The target is a MaoC-like domain-containing protein from Pseudomonadota.

Target sequence: MQKTVKQTQALFDNYGVLNGDNDILHYDDAYAKQRGFRGTLGHGLMYTAYVCDLGAKKFGRDWHYKGRLTVKYVRGVCPGDDLVTTITSDNQVHCKSQFDTTLVGTVGLA

Starting minibinder sequence: MNKNFKVTLARDVLEGGFVVIILLIDKTKTNEANAMSLGLEKDSPEEIKELVEEHFKEHGAPEEFLEEAKQAVEALYKGEESSVVLN

This is the structural model for those sequences.
Amino acid sequence: MQKTVKQTQALFDNYGVLNGDNDILHYDDAYAKQRGFRGTLGHGLMYTAYVCDLGAKKFGRDWHYKGRLTVKYVRGVCPGDDLVTTITSDNQVHCKSQFDTTLVGTVGLA
Amino acid sequence: MNKNFKVTLARDVLEGGFVVIILLIDKTKTNEANAMSLGLEKDSPEEIKELVEEHFKEHGAPEEFLEEAKQAVEALYKGEESSVVLN
């Protein structure tokens, strides 16, 4: 079960307004590149929300009351990346871009 | 303010409805988070508060955030807020 989302600066900006996350790495391209990244970085909660969307599809209504996930944020994503979120048949989770695995973890019901 | 723990609560939209995502981050651990999702299909604040409390206890979240988190879930559930961060 998979979901692919093209990452854009607009997504990062809009999510920042929603989330209130003011970390400059999400918004300042020059600063992020100075720090060794390919560009601005996506928000970890955005990728977590992609996992939750697939969790709802996999587990149905029970996800909304008993859904649990444990995730580890491994690498960032930048504008232009295609981020593929996957839940496997054995309830493992990963997000992968063209460049890196960006998130790993597990999902399930409590 | 708790330096070692962060709670993020966000309303998100899924196909067929929306959820409140509660993300518990222990800053002393390397980039790990534990989360739950709550559907807003029923107005049952006590049931939701109990689920939040169990989630906090299960993952060792500081009790000082618990009442604020319960209030935040209600605000997100009602659509009065889009997200809340507790530090």

Every structure and every effect on binding described here is predicted by computation, not measured.

The first variant introduces K42Y into the starting design, where the binder's loop residue Lys42 only grazes target Tyr65. The mutation is predicted to be deleterious, and the starting design remains the incumbent, meaning the best design so far and the parent of the next variant. The calculation cannot place the mutant reliably on the target, so there are no contacts to explain the result.

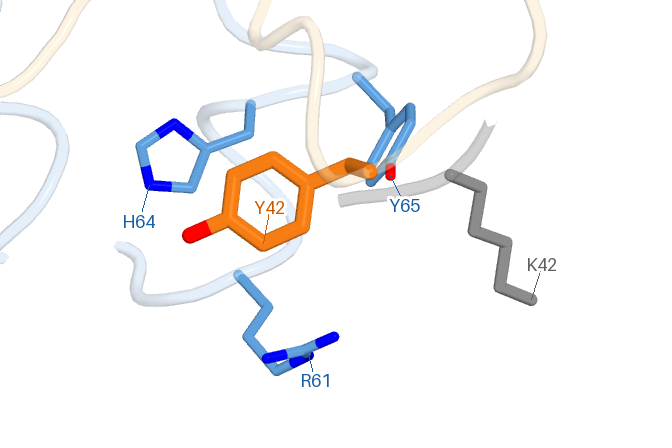
K42Y laid onto the earlier design's pose, with the old side chain in gray, the new one in orange and target Arg61, His64 and Tyr65 in blue. Throughout, dashed lines are the polar contacts of just the one model drawn; only those that persist from model to model count as bonds in the text.

I21P alters the binder's second strand, where Ile21 rests against Leu45, Ala49 and Cys52 on a target helix. This variant ranks worse than the incumbent and is set aside. No dependable model of the complex emerges. Proline lacks a backbone amide hydrogen and fits poorly in most strands, so it may distort this one while also removing a hydrophobic contact.

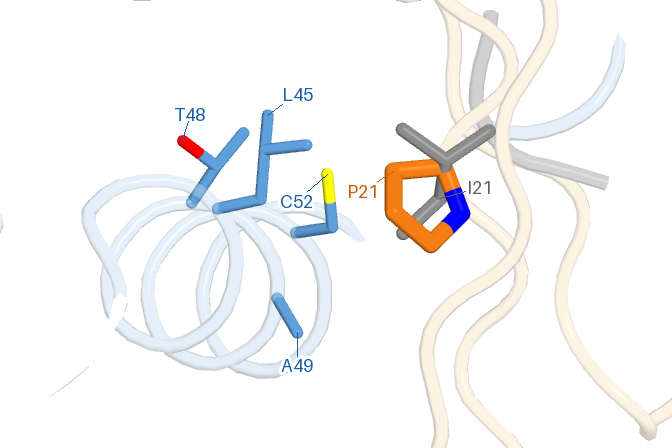
The I21P site with target Leu45, Thr48, Ala49 and Cys52.

Farther along the same strand, D26L replaces binder Asp26, which has no persistent contact with the target. The variant is predicted to bind better and becomes the incumbent. Leu26 lies against target Tyr73, and the binder shifts: its Leu14 reaches target Ala56, its Phe18 and Val20 meet target His64, and its Ile21 leaves target Cys52. A nonpolar side chain probably suits the tyrosine ring better than a carboxylate does, although the rearranged contacts may also contribute.

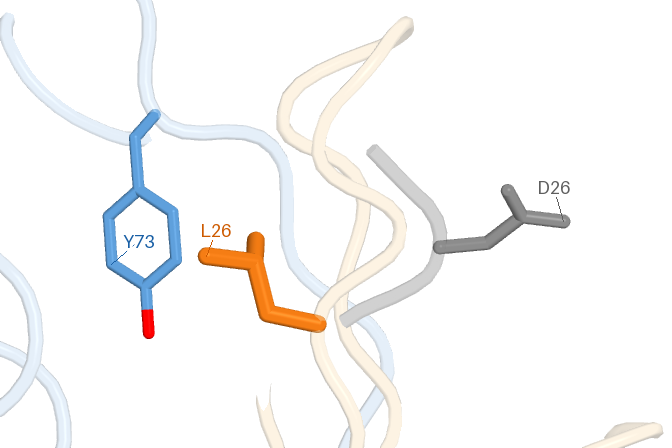
D26L beside target Tyr73, with the old binder laid onto the new pose.

E15Y changes a binder loop in which Glu15 leans on target Lys57 and forms a salt bridge with it, while lying near the like charge of target Asp53. The calculation strongly disfavors the mutation, and Glu15 stays. The variant's position on the target is too uncertain for its contacts to be read. A bulky, uncharged ring may be a poor substitute for an acid on this charged surface.

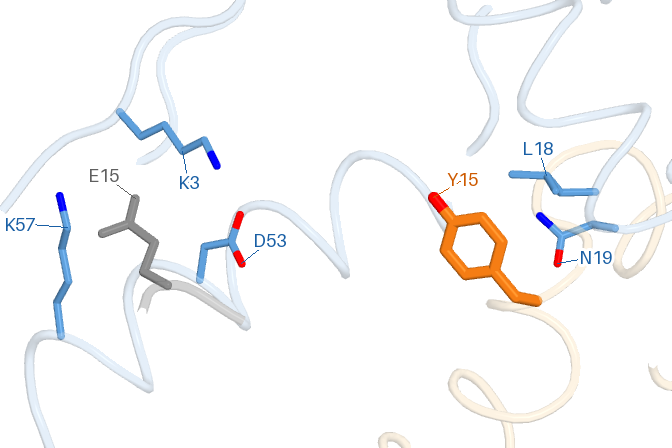
E15Y laid onto the earlier design's pose, with target Lys3, Leu18, Asn19, Asp53 and Lys57.

E15D shortens the same glutamate, the partner of target Lys57, while preserving its charge. The change is predicted to be neutral and is not carried forward. Asp15 still touches Lys57, but both the salt bridge and the close approach to target Asp53 disappear, and binder Leu24 picks up target Thr48. The lost attraction and the relieved repulsion may roughly cancel, which suggests that the salt bridge itself is dispensable.

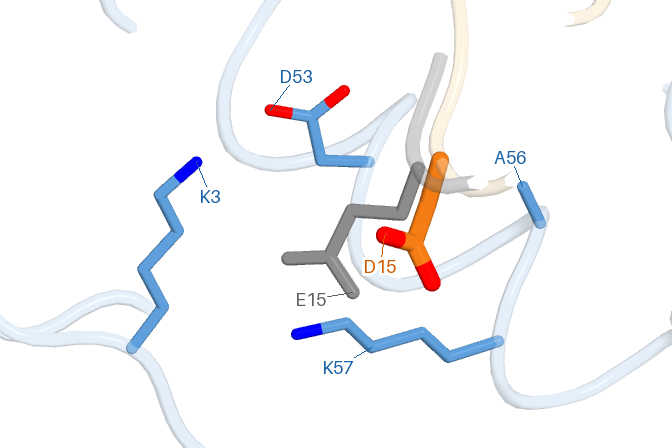
E15D with target Lys3, Asp53, Ala56 and Lys57.

In the binder's first strand, K6Y replaces a lysine that makes only glancing contact with target Asp21. The variant ranks about level with the incumbent, which is retained. Tyr6 brushes target Asp21 and Leu45, and binder Leu24 again meets target Thr48. Position 6 seems too peripheral for either side chain to matter much.

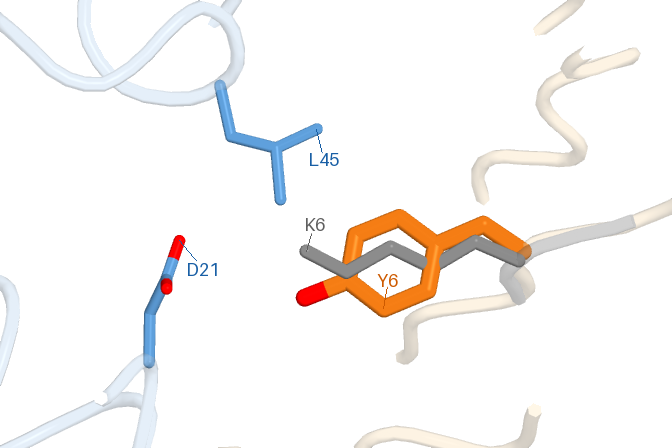
K6Y near target Asp21 and Leu45.

D43N converts binder Asp43, a loop residue in faint contact with target Tyr65, to its amide. This variant outperforms the incumbent in silico and takes its place, so D26L and D43N are both carried forward. Asn43 hydrogen-bonds to the backbone of target His64. Binder Glu15 gains a backbone hydrogen bond to target Asp53, and binder Ile22 and Leu24 settle against target Ala49 and Thr48, respectively. Meanwhile, binder Leu14 leaves target Ala56, and target His64 loses its contact with binder Val20 and its hydrogen bond with binder Ser37. The benefit may come from removing a negative charge, or from this repacking, more than from any particular bond.

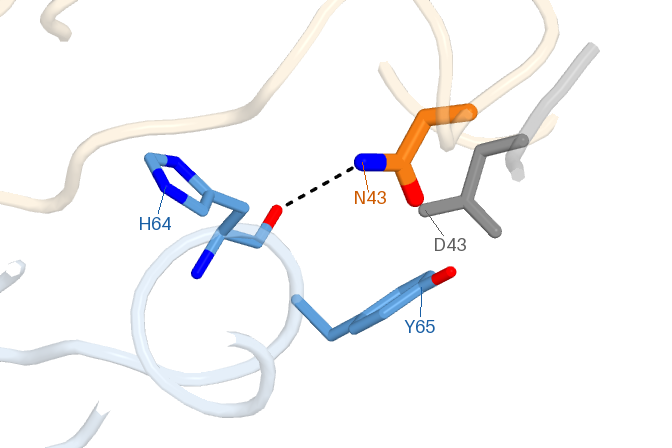
D43N next to target His64 and Tyr65.

N31G removes the side chain of binder Asn31, a third-strand residue whose backbone hydrogen-bonds to that of target Tyr73. The variant is predicted to bind far worse and is dropped. Gly31 loses that bond and hardly reaches Tyr73. Binder Glu32 and Leu24 release target Lys72 and Thr48, respectively, although binder Lys6 gains a salt bridge with target Asp21 and binder Ala33 meets Tyr73. Glycine's flexibility probably loosens the pairing of binder and target strands, so even a backbone contact can depend on the side chain.

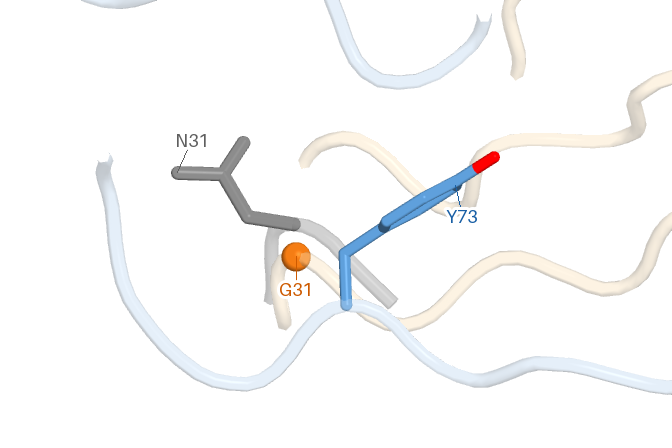
N31G and target Tyr73, with the old binder laid onto the new pose.

L24Y puts an aromatic ring in the binder's second strand, where Leu24 sits against target Leu45 and Thr48. It ranks far worse, leaving the incumbent in place. Tyr24 keeps both neighbors, but binder Glu32 parts from target Lys72 and binder Ser82 from target Leu18. Binder Lys6 and Ala33 make the same new contacts as in the N31G variant. The ring may be too large for this spot on the helix, forcing adjustments elsewhere.

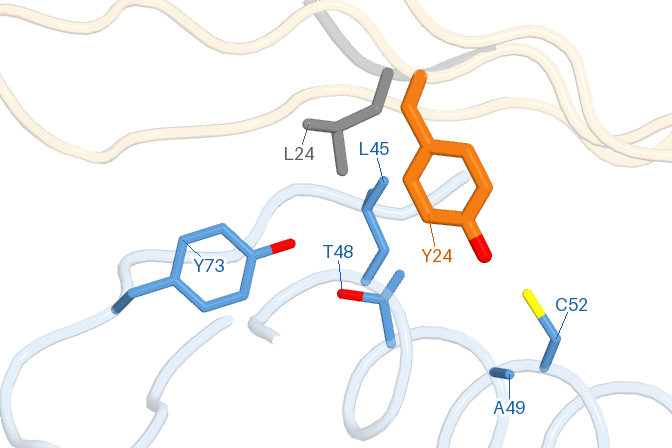
L24Y among target Leu45, Thr48, Ala49, Cys52 and Tyr73.

E15K reverses the charge of binder Glu15, which in the incumbent has a salt bridge with target Lys57 and a backbone hydrogen bond to target Asp53. The variant is disfavored by the calculation and is not kept. Lys15 makes neither interaction and brings its positive charge close to Lys57, so repulsion is a likely cause. Among other adjustments, binder Ile22 loses target Ala49 and binder Leu14 gains target His64.

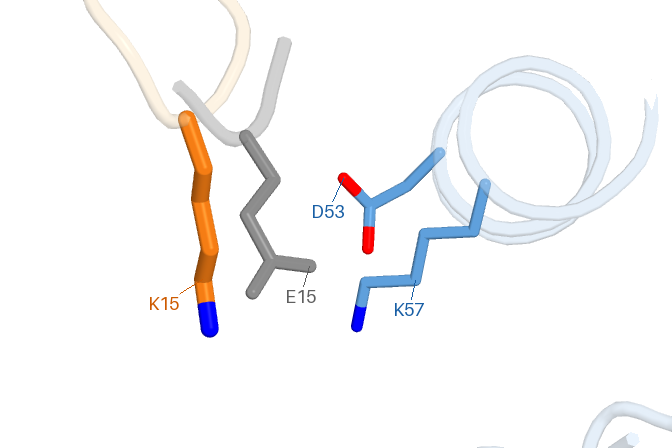
E15K with target Asp53 and Lys57.

The neighboring mutation L14H affects the binder's first strand, where Leu14 contacts target Cys52 and Asp53. Predicted binding is essentially unchanged, and the incumbent keeps its leucine. His14 lies against the same residues, suggesting that this partly polar patch can be covered by either an aliphatic side chain or a polar ring.

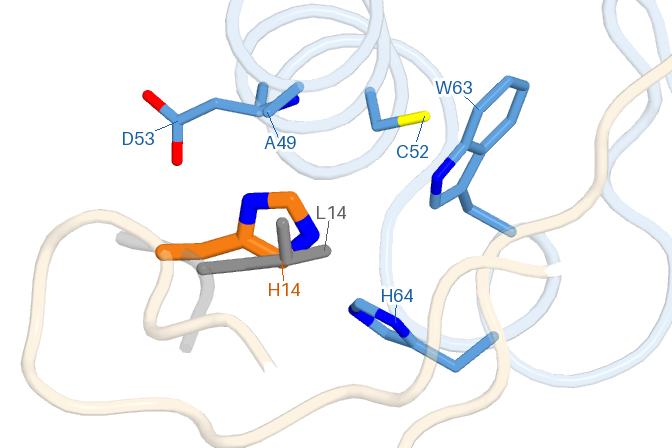
L14H with target Ala49, Cys52, Asp53, Trp63 and His64.

A33L enlarges binder Ala33, a third-strand residue paired through its backbone with target Val71. The mutation is predicted to be strongly deleterious and is discarded. Leu33 preserves the pairing and reaches target Leu45, Thr48, Leu69, Val71 and Tyr73, but the binder as a whole moves. Its Glu15 loses the bonds to target Asp53 and Lys57, and its Ile22 leaves target Ala49. The leucine probably acts as a wedge, gaining local contacts at the expense of the overall fit.

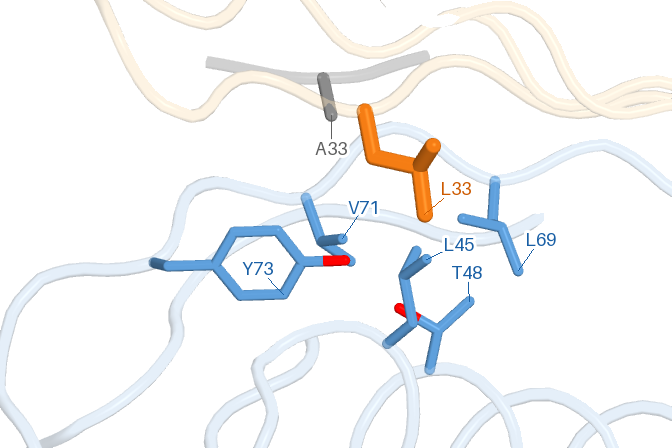
A33L among target Leu45, Thr48, Leu69, Val71 and Tyr73.

On the same face of that strand, A35N replaces binder Ala35, which both nestles against target Leu69 and hydrogen-bonds to it backbone to backbone. The variant underperforms by a wide margin in silico, so Ala35 remains. The calculation yields no trustworthy arrangement of the two chains. A larger, polar amide is plausibly hard to bury beside the leucine without disturbing the paired strands.

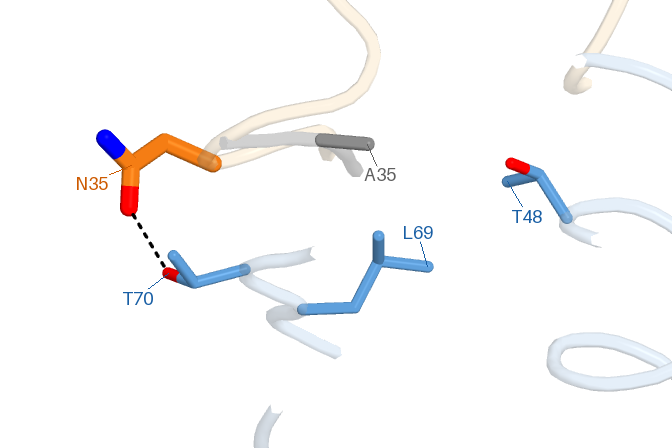
The A35N site with target Thr48, Leu69 and Thr70.

N43M revisits binder Asn43, which is hydrogen-bonded to the backbone of target His64. The calculation neither favors nor disfavors it, and asparagine is retained. Met43 gives up the hydrogen bond and rests on target Tyr65, while binder Ser82 loses contact with target Leu18. That bond therefore appears replaceable. Asparagine and methionine are both uncharged, which may be what distinguishes them from the original aspartate.

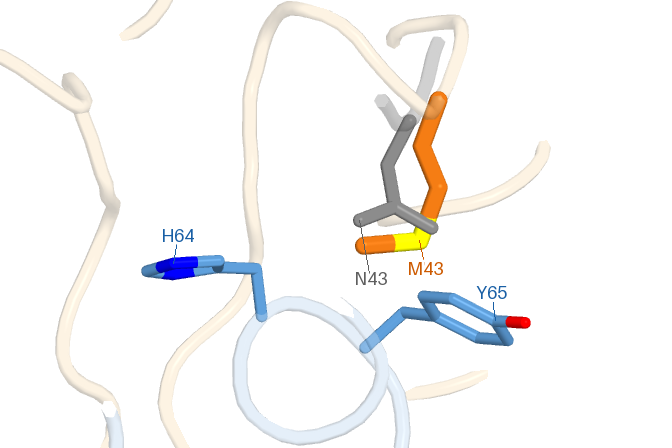
N43M next to target His64 and Tyr65.

E15R substitutes arginine for binder Glu15, the loop residue that engages target Asp53 and Lys57. This variant is predicted to bind worse, and the incumbent stands. Arg15 finds no lasting partner on the target. Binder Ile22 and Ser82 lose target Ala49 and Leu18, respectively, while gains elsewhere include backbone pairing between binder Ser37 and target Gly67. Taken with the tyrosine, aspartate and lysine variants, the result points to a preference for negative charge near Lys57.

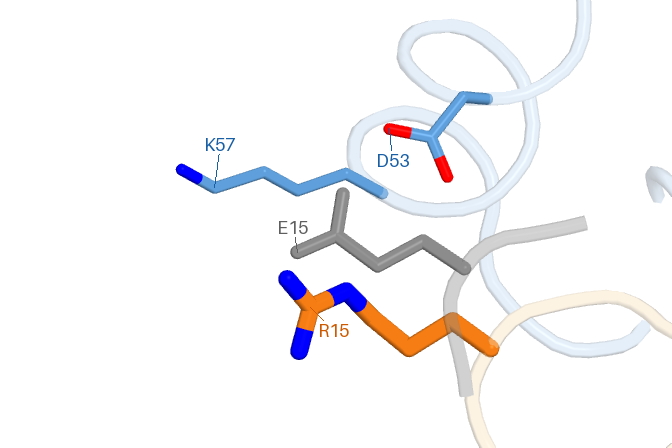
E15R with target Asp53 and Lys57.

L24F exchanges binder Leu24, in contact with target Leu45 and Thr48, for phenylalanine. The calculation heavily disfavors the variant, and it is not adopted. Phe24 holds those contacts and extends to target Tyr73. Although new contacts also form elsewhere, binder Glu15 loses its hydrogen bond to target Asp53, and binder Ile22 and Ser82 separate from target Ala49 and Leu18. Because phenylalanine and tyrosine fare similarly, the difficulty probably lies in the ring's bulk and shape rather than in the hydroxyl group.

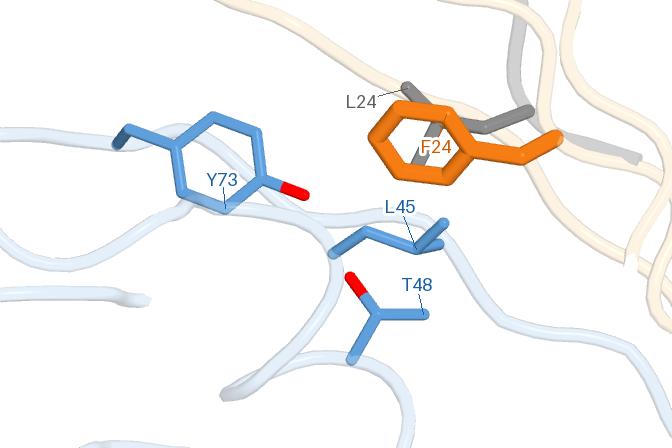
L24F with target Leu45, Thr48 and Tyr73.

K42Y is now made in the incumbent carrying D26L and D43N, where binder Lys42 lies against target Tyr65 and close to the positive charge of target Arg61. The variant ranks far better and becomes the incumbent. Tyr42 rests against target Arg61 and His64, while binder Leu38 takes up contact with Tyr65. The tyrosine probably relieves charge repulsion and offers a flat surface to the arginine and histidine side chains. The same mutation ranks worse in the starting design, so its effect depends on the background. The shift accompanying D26L may have repositioned the loop, but these variants do not separate the role of D26L from that of D43N.

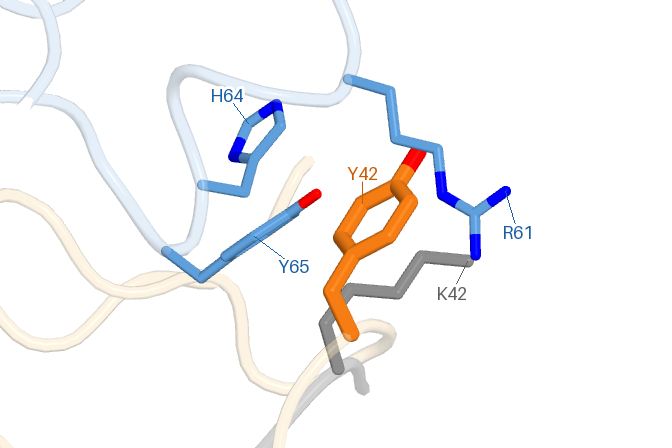
K42Y with target Arg61, His64 and Tyr65.

The best design overall combines D26L, K42Y and D43N. It is predicted to bind far better than the starting design, and its interface is modelled with confidence.

Final sequence: MNKNFKVTLARDVLEGGFVVIILLILKTKTNEANAMSLGLEYNSPEEIKELVEEHFKEHGAPEEFLEEAKQAVEALYKGEESSVVLN

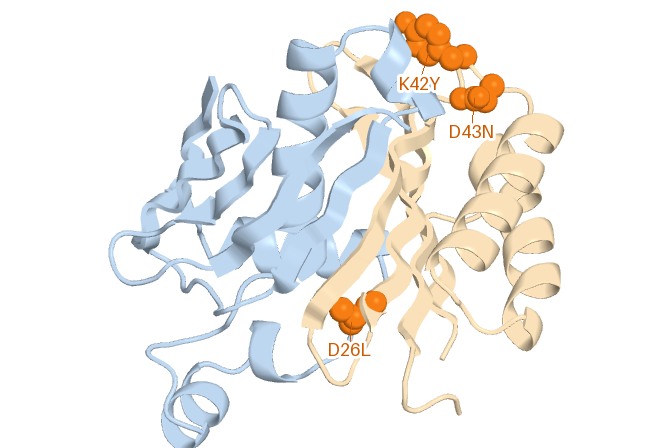
The whole final complex, with the target in pale blue, the binder in pale orange and the side chains changed by D26L, K42Y and D43N as orange spheres.

The predictions favor a binder that pairs a strand with the target's own, joining the backbones of binder Asn31, Ala33 and Ala35 to those of target Tyr73, Val71 and Leu69. Small side chains appear to suit positions 33 and 35, where leucine and asparagine, respectively, are strongly disfavored, as is glycine at 31. The binder's second strand supplies aliphatic packing, with Ile22 on target Ala49 and Cys52, Leu24 on target Leu45 and Thr48, and Leu26 on target Tyr73. Aromatic rings at 24, aspartate at 26 and proline at 21 are best avoided, and extra contacts from a larger residue do not guarantee a better ranking.

In the binder's loops, the calculation prefers an acid at position 15, near target Lys57, over a basic residue or tyrosine. Beside target Arg61, His64 and Tyr65, it favors uncharged residues: asparagine or methionine at 43 and, with Leu26 and Asn43 in place, tyrosine at 42. Binder positions 6 and 14 appear more permissive, accepting tyrosine and histidine, respectively, with little change in predicted binding.